The starting design was a 93-residue minibinder against an FBD domain-containing protein from Fagales. Every structure and binding effect described here was computed rather than measured.

Target sequence: MVPNIQSRQALTYAVEVAELLPHMPIFKNLEYLAFDESLVNLDSVALLKILQKSPCLKTMEFYGEINLSLDCERNDRILDPVPPCFLSQLNCIKVCNYEGDEKELSAVKILLKNAVALDKMVITCSHHFVEDLENLKKVHEQLLKLRRGSKHCELVFDLYLS

Starting binder: MSKSKKRKRKLEKLLKKLRKLQETDDEEEREEVLEEIADILSGFPNIEFRFKGEPPGTLKIKGGKVYISNIDEEDFEQILILLALAYFEEVEQ

Predicted structure:
């Protein structure tokens, strides 16, 4: 078997030079990406690069929360250019343990605006949050008002009781 | 050691193990290298990738362990390269 010299060279340089990032492989068969138990910042360079390299991604799930850093004066532009999967294949986003703070709302807002092929976004709220019905209604109303880039996007509240 | 230096060392270790995996044909040696990769990835976020297929290919990193199913070696290596590149870029910020 002939070793893959290009893969070895890319591996060697990946640690040393950020300029190799434009040459990262494209994951044509990656359909599902999930983050478990961790807070994920939507403006993370790592996440944004994964999205740019995953044109056939259909589903993203965030079990540990997702937010958008408030020090980003260009929140609207963190998805510029829009990842290819947002334009065609990304049809489902799930956001778990939603608590309705400003950073979470900002992240959800950007996803709903830019995921123009989205069929649904599923929101689940934390157990303690669901026990406050007035706050739950407030959050639900806030989310329903958000602009949706996809005409067919359904916003689904999926309550978990444990 | 700072979180940045610790992460960089983990990245360098991962890249070395990926090279060793590419050079190893013996099944038991490959399994040992995969265990070493799982140890290195124990500090990475819990993340799951699923690839088109019947049955689908999966790569899951959870609780300091790596679970793989129906994923070919090239896809596995490419995902780990992507994670290494993304992780290094994150710590350079």
């Amino acid at each position: 078997m002939v070793p893959n010299i290009q893969s070895r060279q890319a591996l060697t340089y990946a640690v040393e030079v950020a300029e190799l990032l434009p040459h990262m492989p494209i994951f044509k068969n990656l359909e599902y990406l999930a983050f478990d138990e961790s807070l994920v910042n939507l403006d993370s360079v790592a996440l944004l690069k994964i999205l740019q390299k995953s044109p056939c991604l259909k589903t993203m799930e965030f079990y540990g929360e997702i937010n958008l850093s408030l020090d980003c004066e260009r929140n609207d532009r963190i998805l510029d250019p829009v990842p290819p999967c947002f334009l065609s294949q990304l049809n489902c986003i799930k956001v778990c343990n939603y608590e309705g703070d400003e950073k979470e709302l900002s992240a959800v807002k950007i996803l709903l605006k830019n995921a123009v092929a989205l069929d649904k976004m599923v929101i689940t709220c934390s157990h303690h949050f669901v026990e406050d019905l007035e706050n739950l209604k407030k959050v639900h109303e806030q989310l329903l008002k958000l602009r949706r880039g996809s005409k067919h996007c359904e916003l689904v509240f999926d309550l978990y009781l444990s | 050691m700072s979180k940045s230096k610790k992460r960089k060392r983990k990245l360098e270790k991962l890249l070395k193990k990926l090279r060793k995996l590419q050079e190893t044909d013996d099944e038991e040696e490959r399994e040992e290298v995969l265990e070493e990769i799982a140890d290195i990835l124990s500090g990475f976020p819990n993340i799951e990738f699923r690839f088109k297929g019947e049955p689908p290919g999966t790569l899951k990193i959870k609780g300091g362990k790596v679970y793989i199913s129906n994923i070919d070696e090239e896809d596995f290596e490419q995902i780990l390269i992507l994670l290494a590149l993304a992780y290094f870029e994150e710590v350079e910020q």

The binder's first strand lay alongside a target strand, with backbone hydrogen bonds joining its Asn46–Lys52 stretch to the target's Asn29–Asp36. Its third helix covered target Leu21, Met24, Pro25 and Phe27, while its first helix met target Val15 through Leu15.

## Mutant 1: position 92

The edit p.Glu92Met left predicted binding about level with the starting design, which remained the running best. In the third helix, Glu92 had no lasting partner, whereas methionine reached target Ala10. The binder also shifted and lost a hydrogen bond to target Ser44, so gains and losses may have cancelled.

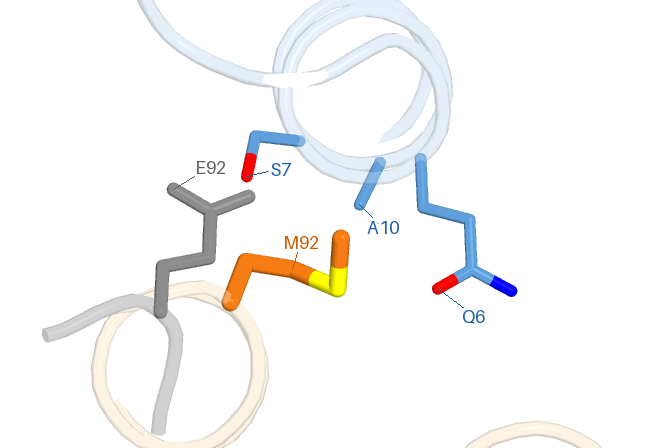
The p.Glu92Met site, with the old side chain in gray, the new in orange, and target Gln6, Ser7 and Ala10 in blue. Dashes in these pictures mark polar contacts in a single prediction; a bond that most other predictions lack is treated as absent in the text.

## Mutant 2: position 45

Following p.Pro45Asn, predicted binding was reduced. Both side chains only grazed target Ser38 from the loop before the binder's first strand, but the binder moved and its Glu90 lost the hydrogen bond to target Ser44. The local contacts offered little explanation.

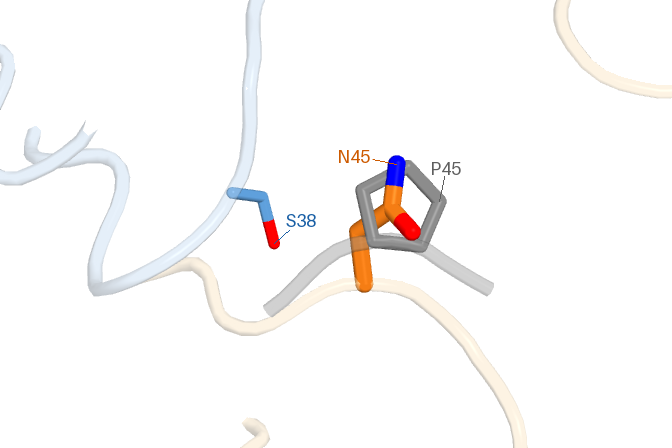
The p.Pro45Asn edit beside target Ser38.

## Mutant 3: positions 15, 75, 88 and 92

The binder bearing p.Leu15Ile, p.Asp75Tyr, p.Phe88Leu and p.Glu92Met far outperformed the running best in the predictions, and all four edits were carried forward.

In a shifted pose, three previously idle positions on the third helix engaged. Tyr75 lay against target Pro25, Ile26 and Phe27 and hydrogen-bonded to the backbone of Ile26 and Lys28. Leu88 met target Tyr13, Ala14 and Val17, and Met92 met target Ala10. On the first helix, residue 15 traded target Val15 for Tyr13, Glu16 and Val17. Broader hydrophobic coverage plausibly helped, though no single edit can take the credit.

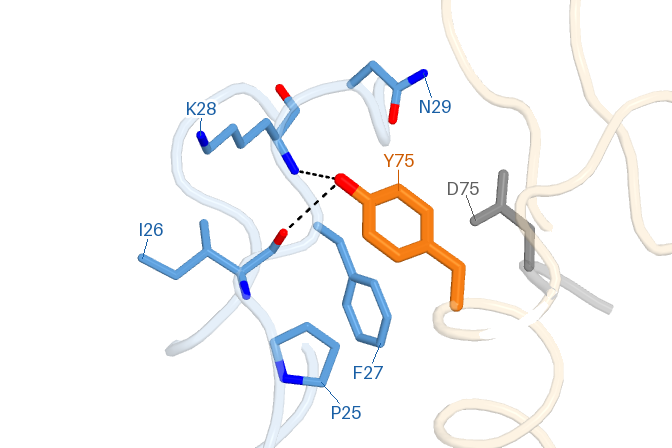
The p.Asp75Tyr edit with the target loop from Pro25 to Asn29.

## Mutant 4: positions 45, 79, 90 and 92

Computed scoring placed the combination of p.Pro45Asn, p.Ile79Val, p.Glu90Leu and p.Met92Val far below the running best. Previously, Pro45 had rested on target Asp36, Ser38 and Leu39, Ile79 on target Phe27, and Met92 on target Ala10, while Glu90 skimmed target Ser38. The mutant could not be placed reliably, leaving its contacts unknown.

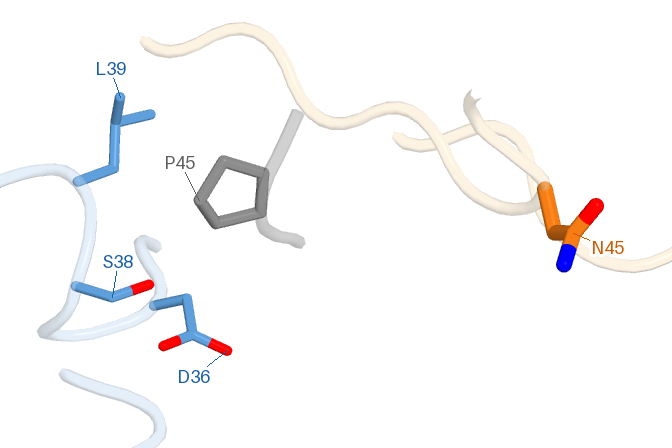
The p.Pro45Asn edit overlaid on the earlier pose, near target Asp36, Ser38 and Leu39.

## Mutant 5: position 85

According to the model, p.Leu85Phe likely diminished binding sharply. From the third helix, leucine had nestled among target Val17, Val45, Ala46 and Lys49. Phenylalanine picked up target Leu21 but gave up Val45 and Ala46, suggesting that a broad, rigid ring fitted poorly between the two target helices.

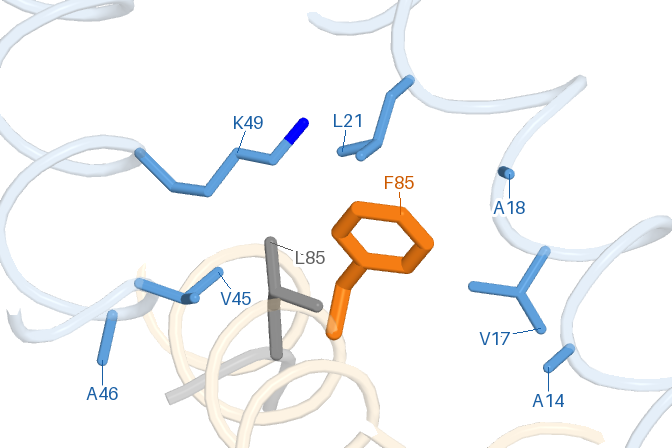
The p.Leu85Phe edit among target Val17, Leu21, Val45, Ala46 and Lys49.

## Mutant 6: positions 8, 49, 75 and 78

Together, p.Lys8Tyr, p.Phe49Ile, p.Tyr75Trp and p.Gln78Ser were predicted to render the binder less potent than the running best. Trp75 stayed on the target loop without tyrosine's hydrogen bonds to its backbone, and Ile49 fell short of target Ile50. Residue 8 exchanged a hydrogen bond to target Gln9 for contact with Ala10, while Ser78 added target Met24. Any of the losses could have mattered.

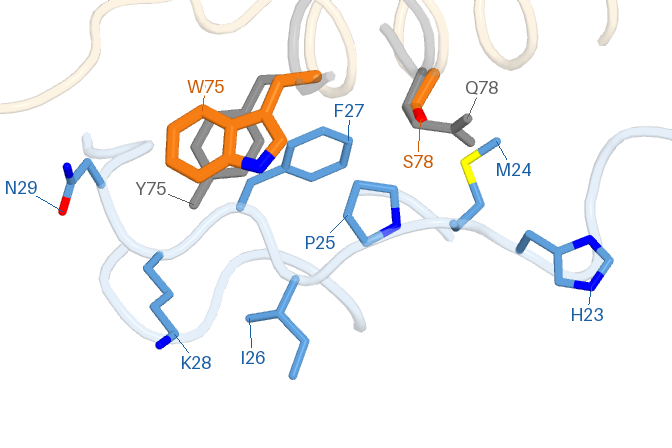
The p.Tyr75Trp and p.Gln78Ser edits along target His23 to Asn29.

## Mutant 7: position 8

Following p.Lys8Glu, modelled binding was essentially unaltered, and the edit was not kept. Lysine in the first helix had hydrogen-bonded to target Gln9, whereas glutamate only brushed Gln6. That bond therefore seemed dispensable.

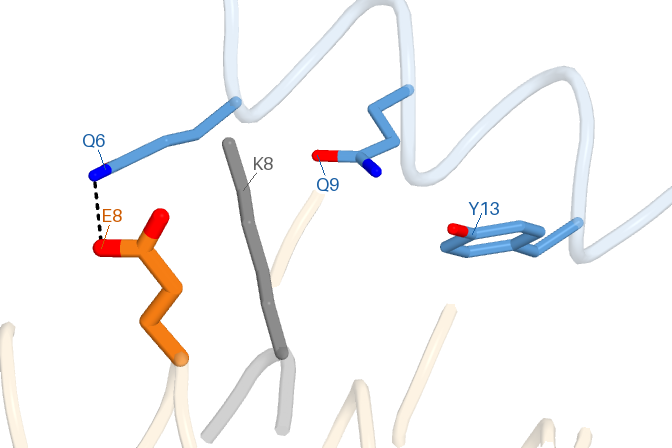
The p.Lys8Glu edit near target Gln6, Gln9 and Tyr13.

## Mutant 8: position 46

The binder bearing p.Asn46Val was predicted to underperform the running best by a wide margin. Asparagine had paired its backbone with target Asp36 and touched Tyr63. Valine did neither, making only glancing contact with target Ala34 and Phe35. Although valine generally suits strands, here it apparently loosened the end of the pairing.

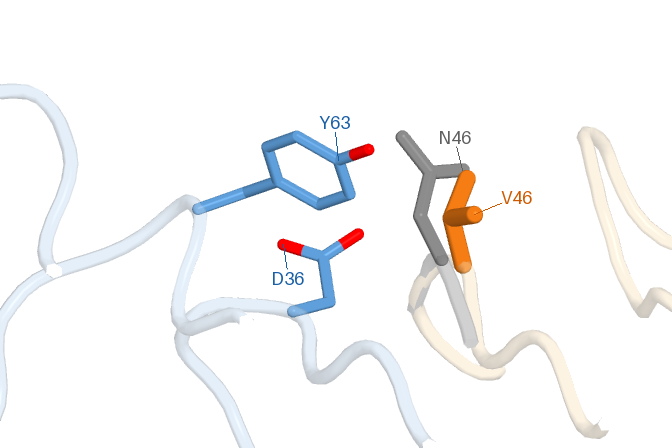
The p.Asn46Val edit with target Asp36 and Tyr63.

## Mutant 9: position 88

The calculations put p.Leu88Trp far below the running best. Leucine had fitted against target Tyr13, Ala14 and Val17, but tryptophan scarcely reached Val17. The binder shifted, and its first helix lost contacts with target Tyr13 and Leu20. The indole was probably too bulky for this site.

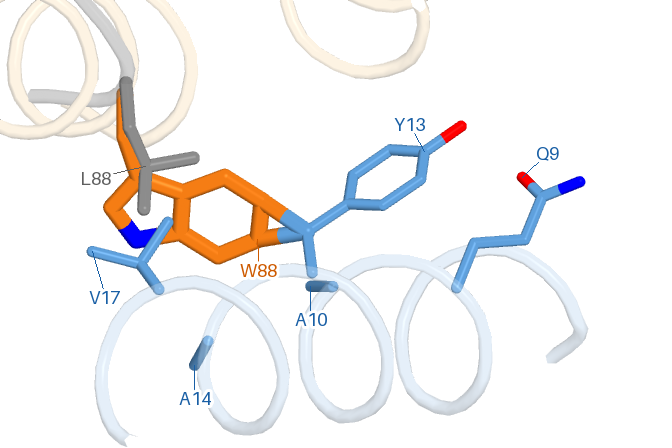
The p.Leu88Trp edit facing target Tyr13, Ala14 and Val17.

## Mutant 10: position 48

From what the model said, p.Glu48Leu likely weakened binding. Both residues leaned on target Tyr32 and paired with the backbone of Ala34, so the direct contacts did not explain the drop. Nearby, binder Pro45 slid from target Asp36, Ser38 and Leu39 to Val40, which may have contributed.

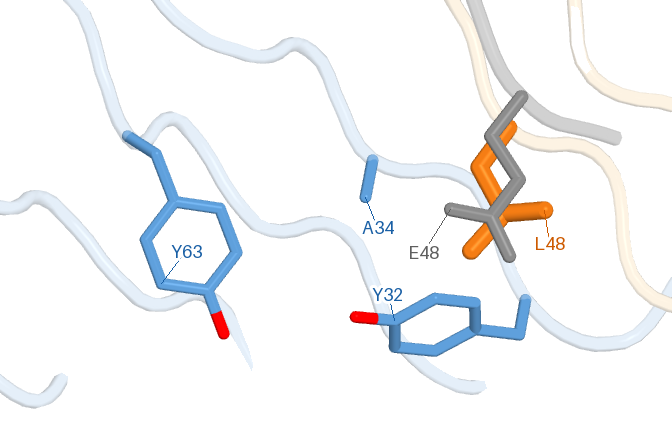
The p.Glu48Leu edit beside target Tyr32, Ala34 and Tyr63.

## Mutant 11: position 47

The edit p.Ile47Val was expected to leave the binder about as potent as the running best, and was not adopted. Valine preserved this strand position's contact with target Phe35, suggesting that isoleucine's extra carbon added little.

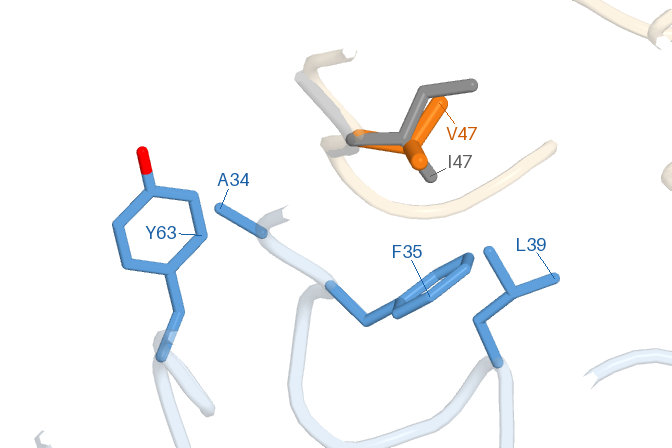
The p.Ile47Val edit near target Ala34, Phe35 and Leu39.

## Mutant 12: positions 45, 50, 51 and 82

Following p.Pro45Leu, p.Arg50Lys, p.Phe51Val and p.Leu82Ala, predicted binding fell steeply. In a shifted pose, Lys50 preserved the strand pairing, but Leu45 lost proline's contacts and merely grazed target Glu37. Val51 let go of target Leu30, and Ala82 of target Lys49 and Ile50. Shrinking two hydrophobic side chains may have left gaps, although neither change was tested alone.

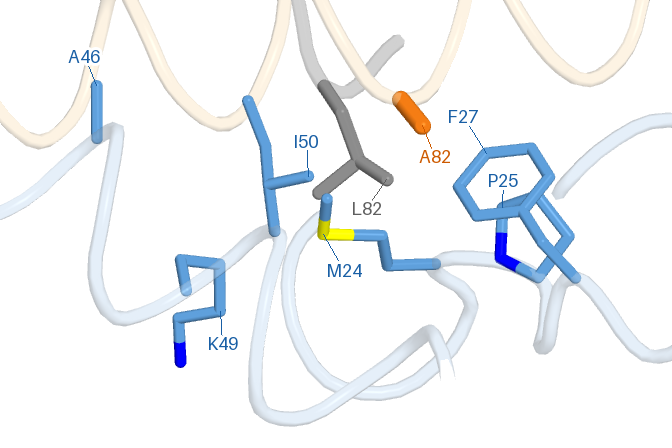
The p.Leu82Ala edit among target Met24, Phe27, Lys49 and Ile50.

## Mutant 13: positions 11, 50, 51 and 79

The binder bearing p.Leu11Phe, p.Arg50Glu, p.Phe51Ile and p.Ile79Leu greatly underperformed the running best in the model. The original residues had engaged target Tyr13, Phe27 and the stretch from Asn29 to Tyr32. No trustworthy arrangement emerged for the mutant, so the loss could not be traced to a particular contact.

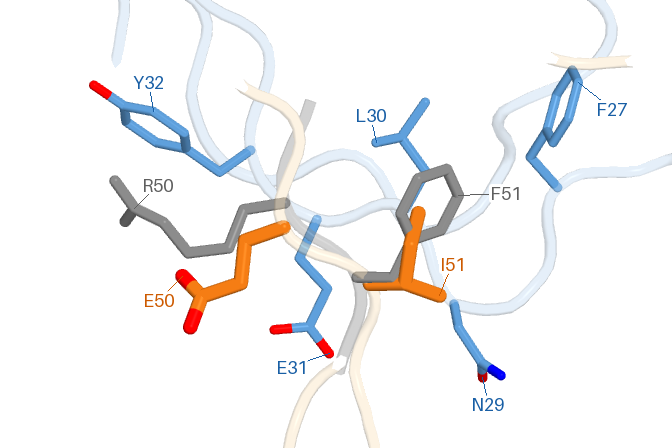
The p.Arg50Glu and p.Phe51Ile edits with target Phe27 and Asn29 to Tyr32.

## Mutant 14: position 79

Computed scoring of p.Ile79Val placed it far below the running best. Isoleucine in the third helix had rested on target Phe27, whereas valine found no stable partner and the binder shifted. The same trimming had been tolerated at binder position 47, but here the extra reach appeared important.

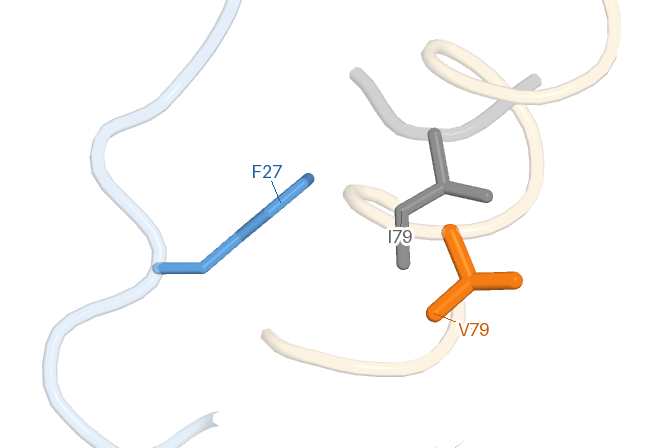
The p.Ile79Val edit next to target Phe27.

## Mutant 15: position 45

According to the model, p.Pro45Ile likely enhanced binding, and it joined the running best. Isoleucine kept only target Leu39 of proline's partners. Elsewhere, binder Ile47 gained target Leu33 and binder Met92 gained target Leu11 and Ala14, though other contacts were lost. The benefit may have come from a subtle resettling of the interface.

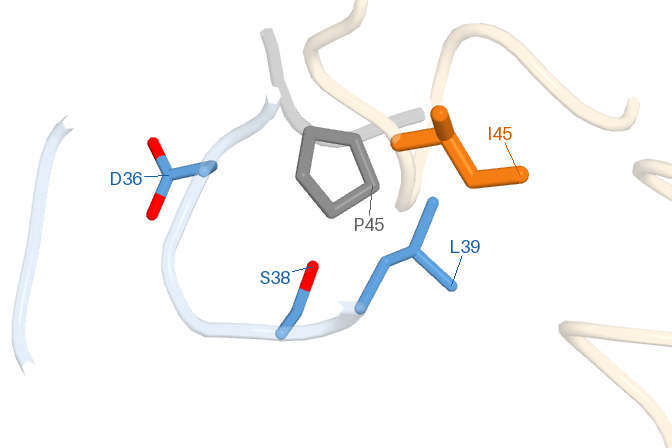
The p.Pro45Ile edit beside target Asp36, Ser38 and Leu39.

## Mutant 16: position 82

The edit p.Leu82Ile rendered the binder about equally potent in the predictions, so leucine stayed. Both isomers contacted target Leu21, Met24, Phe27 and Ile50, with isoleucine swapping Lys49 for Ala46. This hydrophobic patch seemed to accept either shape.

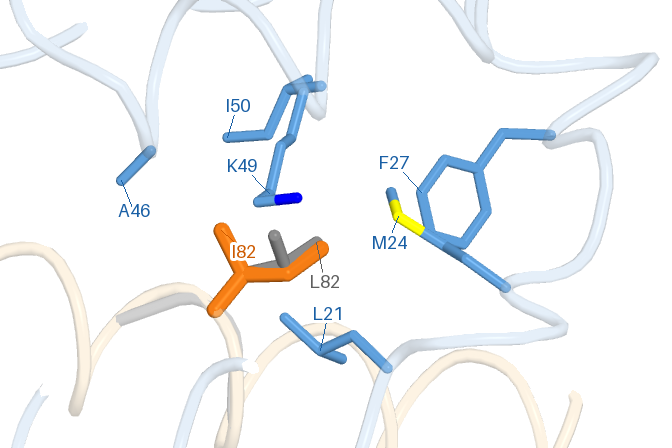
The p.Leu82Ile edit among target Leu21, Met24, Phe27 and Ile50.

## Mutant 17: position 50

Following p.Arg50Tyr, computed binding hardly changed, and arginine was retained. Both residues lay against target Tyr32 and made backbone hydrogen bonds with Glu31 and Tyr32. Such bonds do not use the side chain, which probably explained the tolerance.

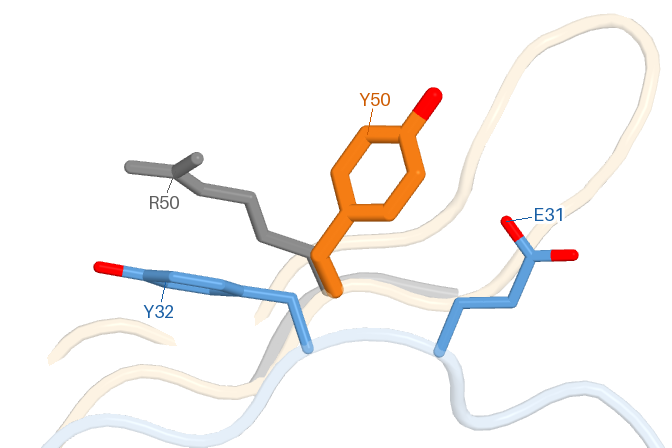
The p.Arg50Tyr edit opposite target Glu31 and Tyr32.

## Mutant 18: position 78

The binder bearing p.Gln78Tyr was predicted to outperform the running best, and replaced it. Glutamine had touched only target Pro25, while tyrosine also spread over Leu21, His23 and Met24. Its ring likely covered this largely nonpolar surface well enough to outweigh losses elsewhere, including the contact between binder Ile45 and target Leu39.

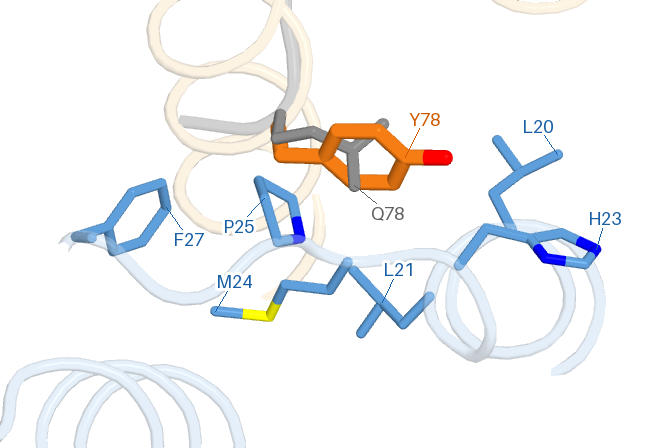
The p.Gln78Tyr edit with target Leu21, His23, Met24 and Pro25.

## The resulting design

Mutant 18 was the overall best, with a confidently modelled interface and far better predicted binding than the start. It carried p.Leu15Ile, p.Pro45Ile, p.Asp75Tyr, p.Gln78Tyr, p.Phe88Leu and p.Glu92Met.

Final binder: MSKSKKRKRKLEKLIKKLRKLQETDDEEEREEVLEEIADILSGFINIEFRFKGEPPGTLKIKGGKVYISNIDEEYFEYILILLALAYLEEVMQ

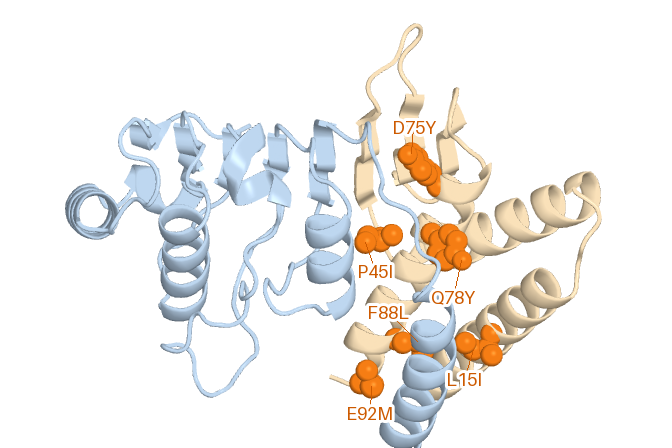
The final complex, with the target in pale blue, the binder in pale orange and the changed side chains as orange spheres.

## What this target wants

The predictions favored a binder strand paired along target Asn29–Asp36, with hydrophobic side chains at binder positions 47, 49 and 51. Asn46 and Glu48 were worth keeping, while position 47 tolerated valine and position 50 tyrosine. At position 45, isoleucine improved on proline, whereas asparagine hurt the starting design.

They also favored a close-fitting third helix. Binder Tyr75 and Tyr78 covered the target loop around Pro25, Ile79 reached target Phe27, and either leucine or isoleucine served at position 82. Binder Leu85, Leu88 and Met92 lined the target helix around Ala10 and Ala14, although methionine alone had brought no gain.

The single edits most strongly disfavored were valine at binder position 46 or 79, phenylalanine at 85 and tryptophan at 88. Along the third helix, the predictions favored tyrosines over the target's loop and aliphatic side chains against its helices.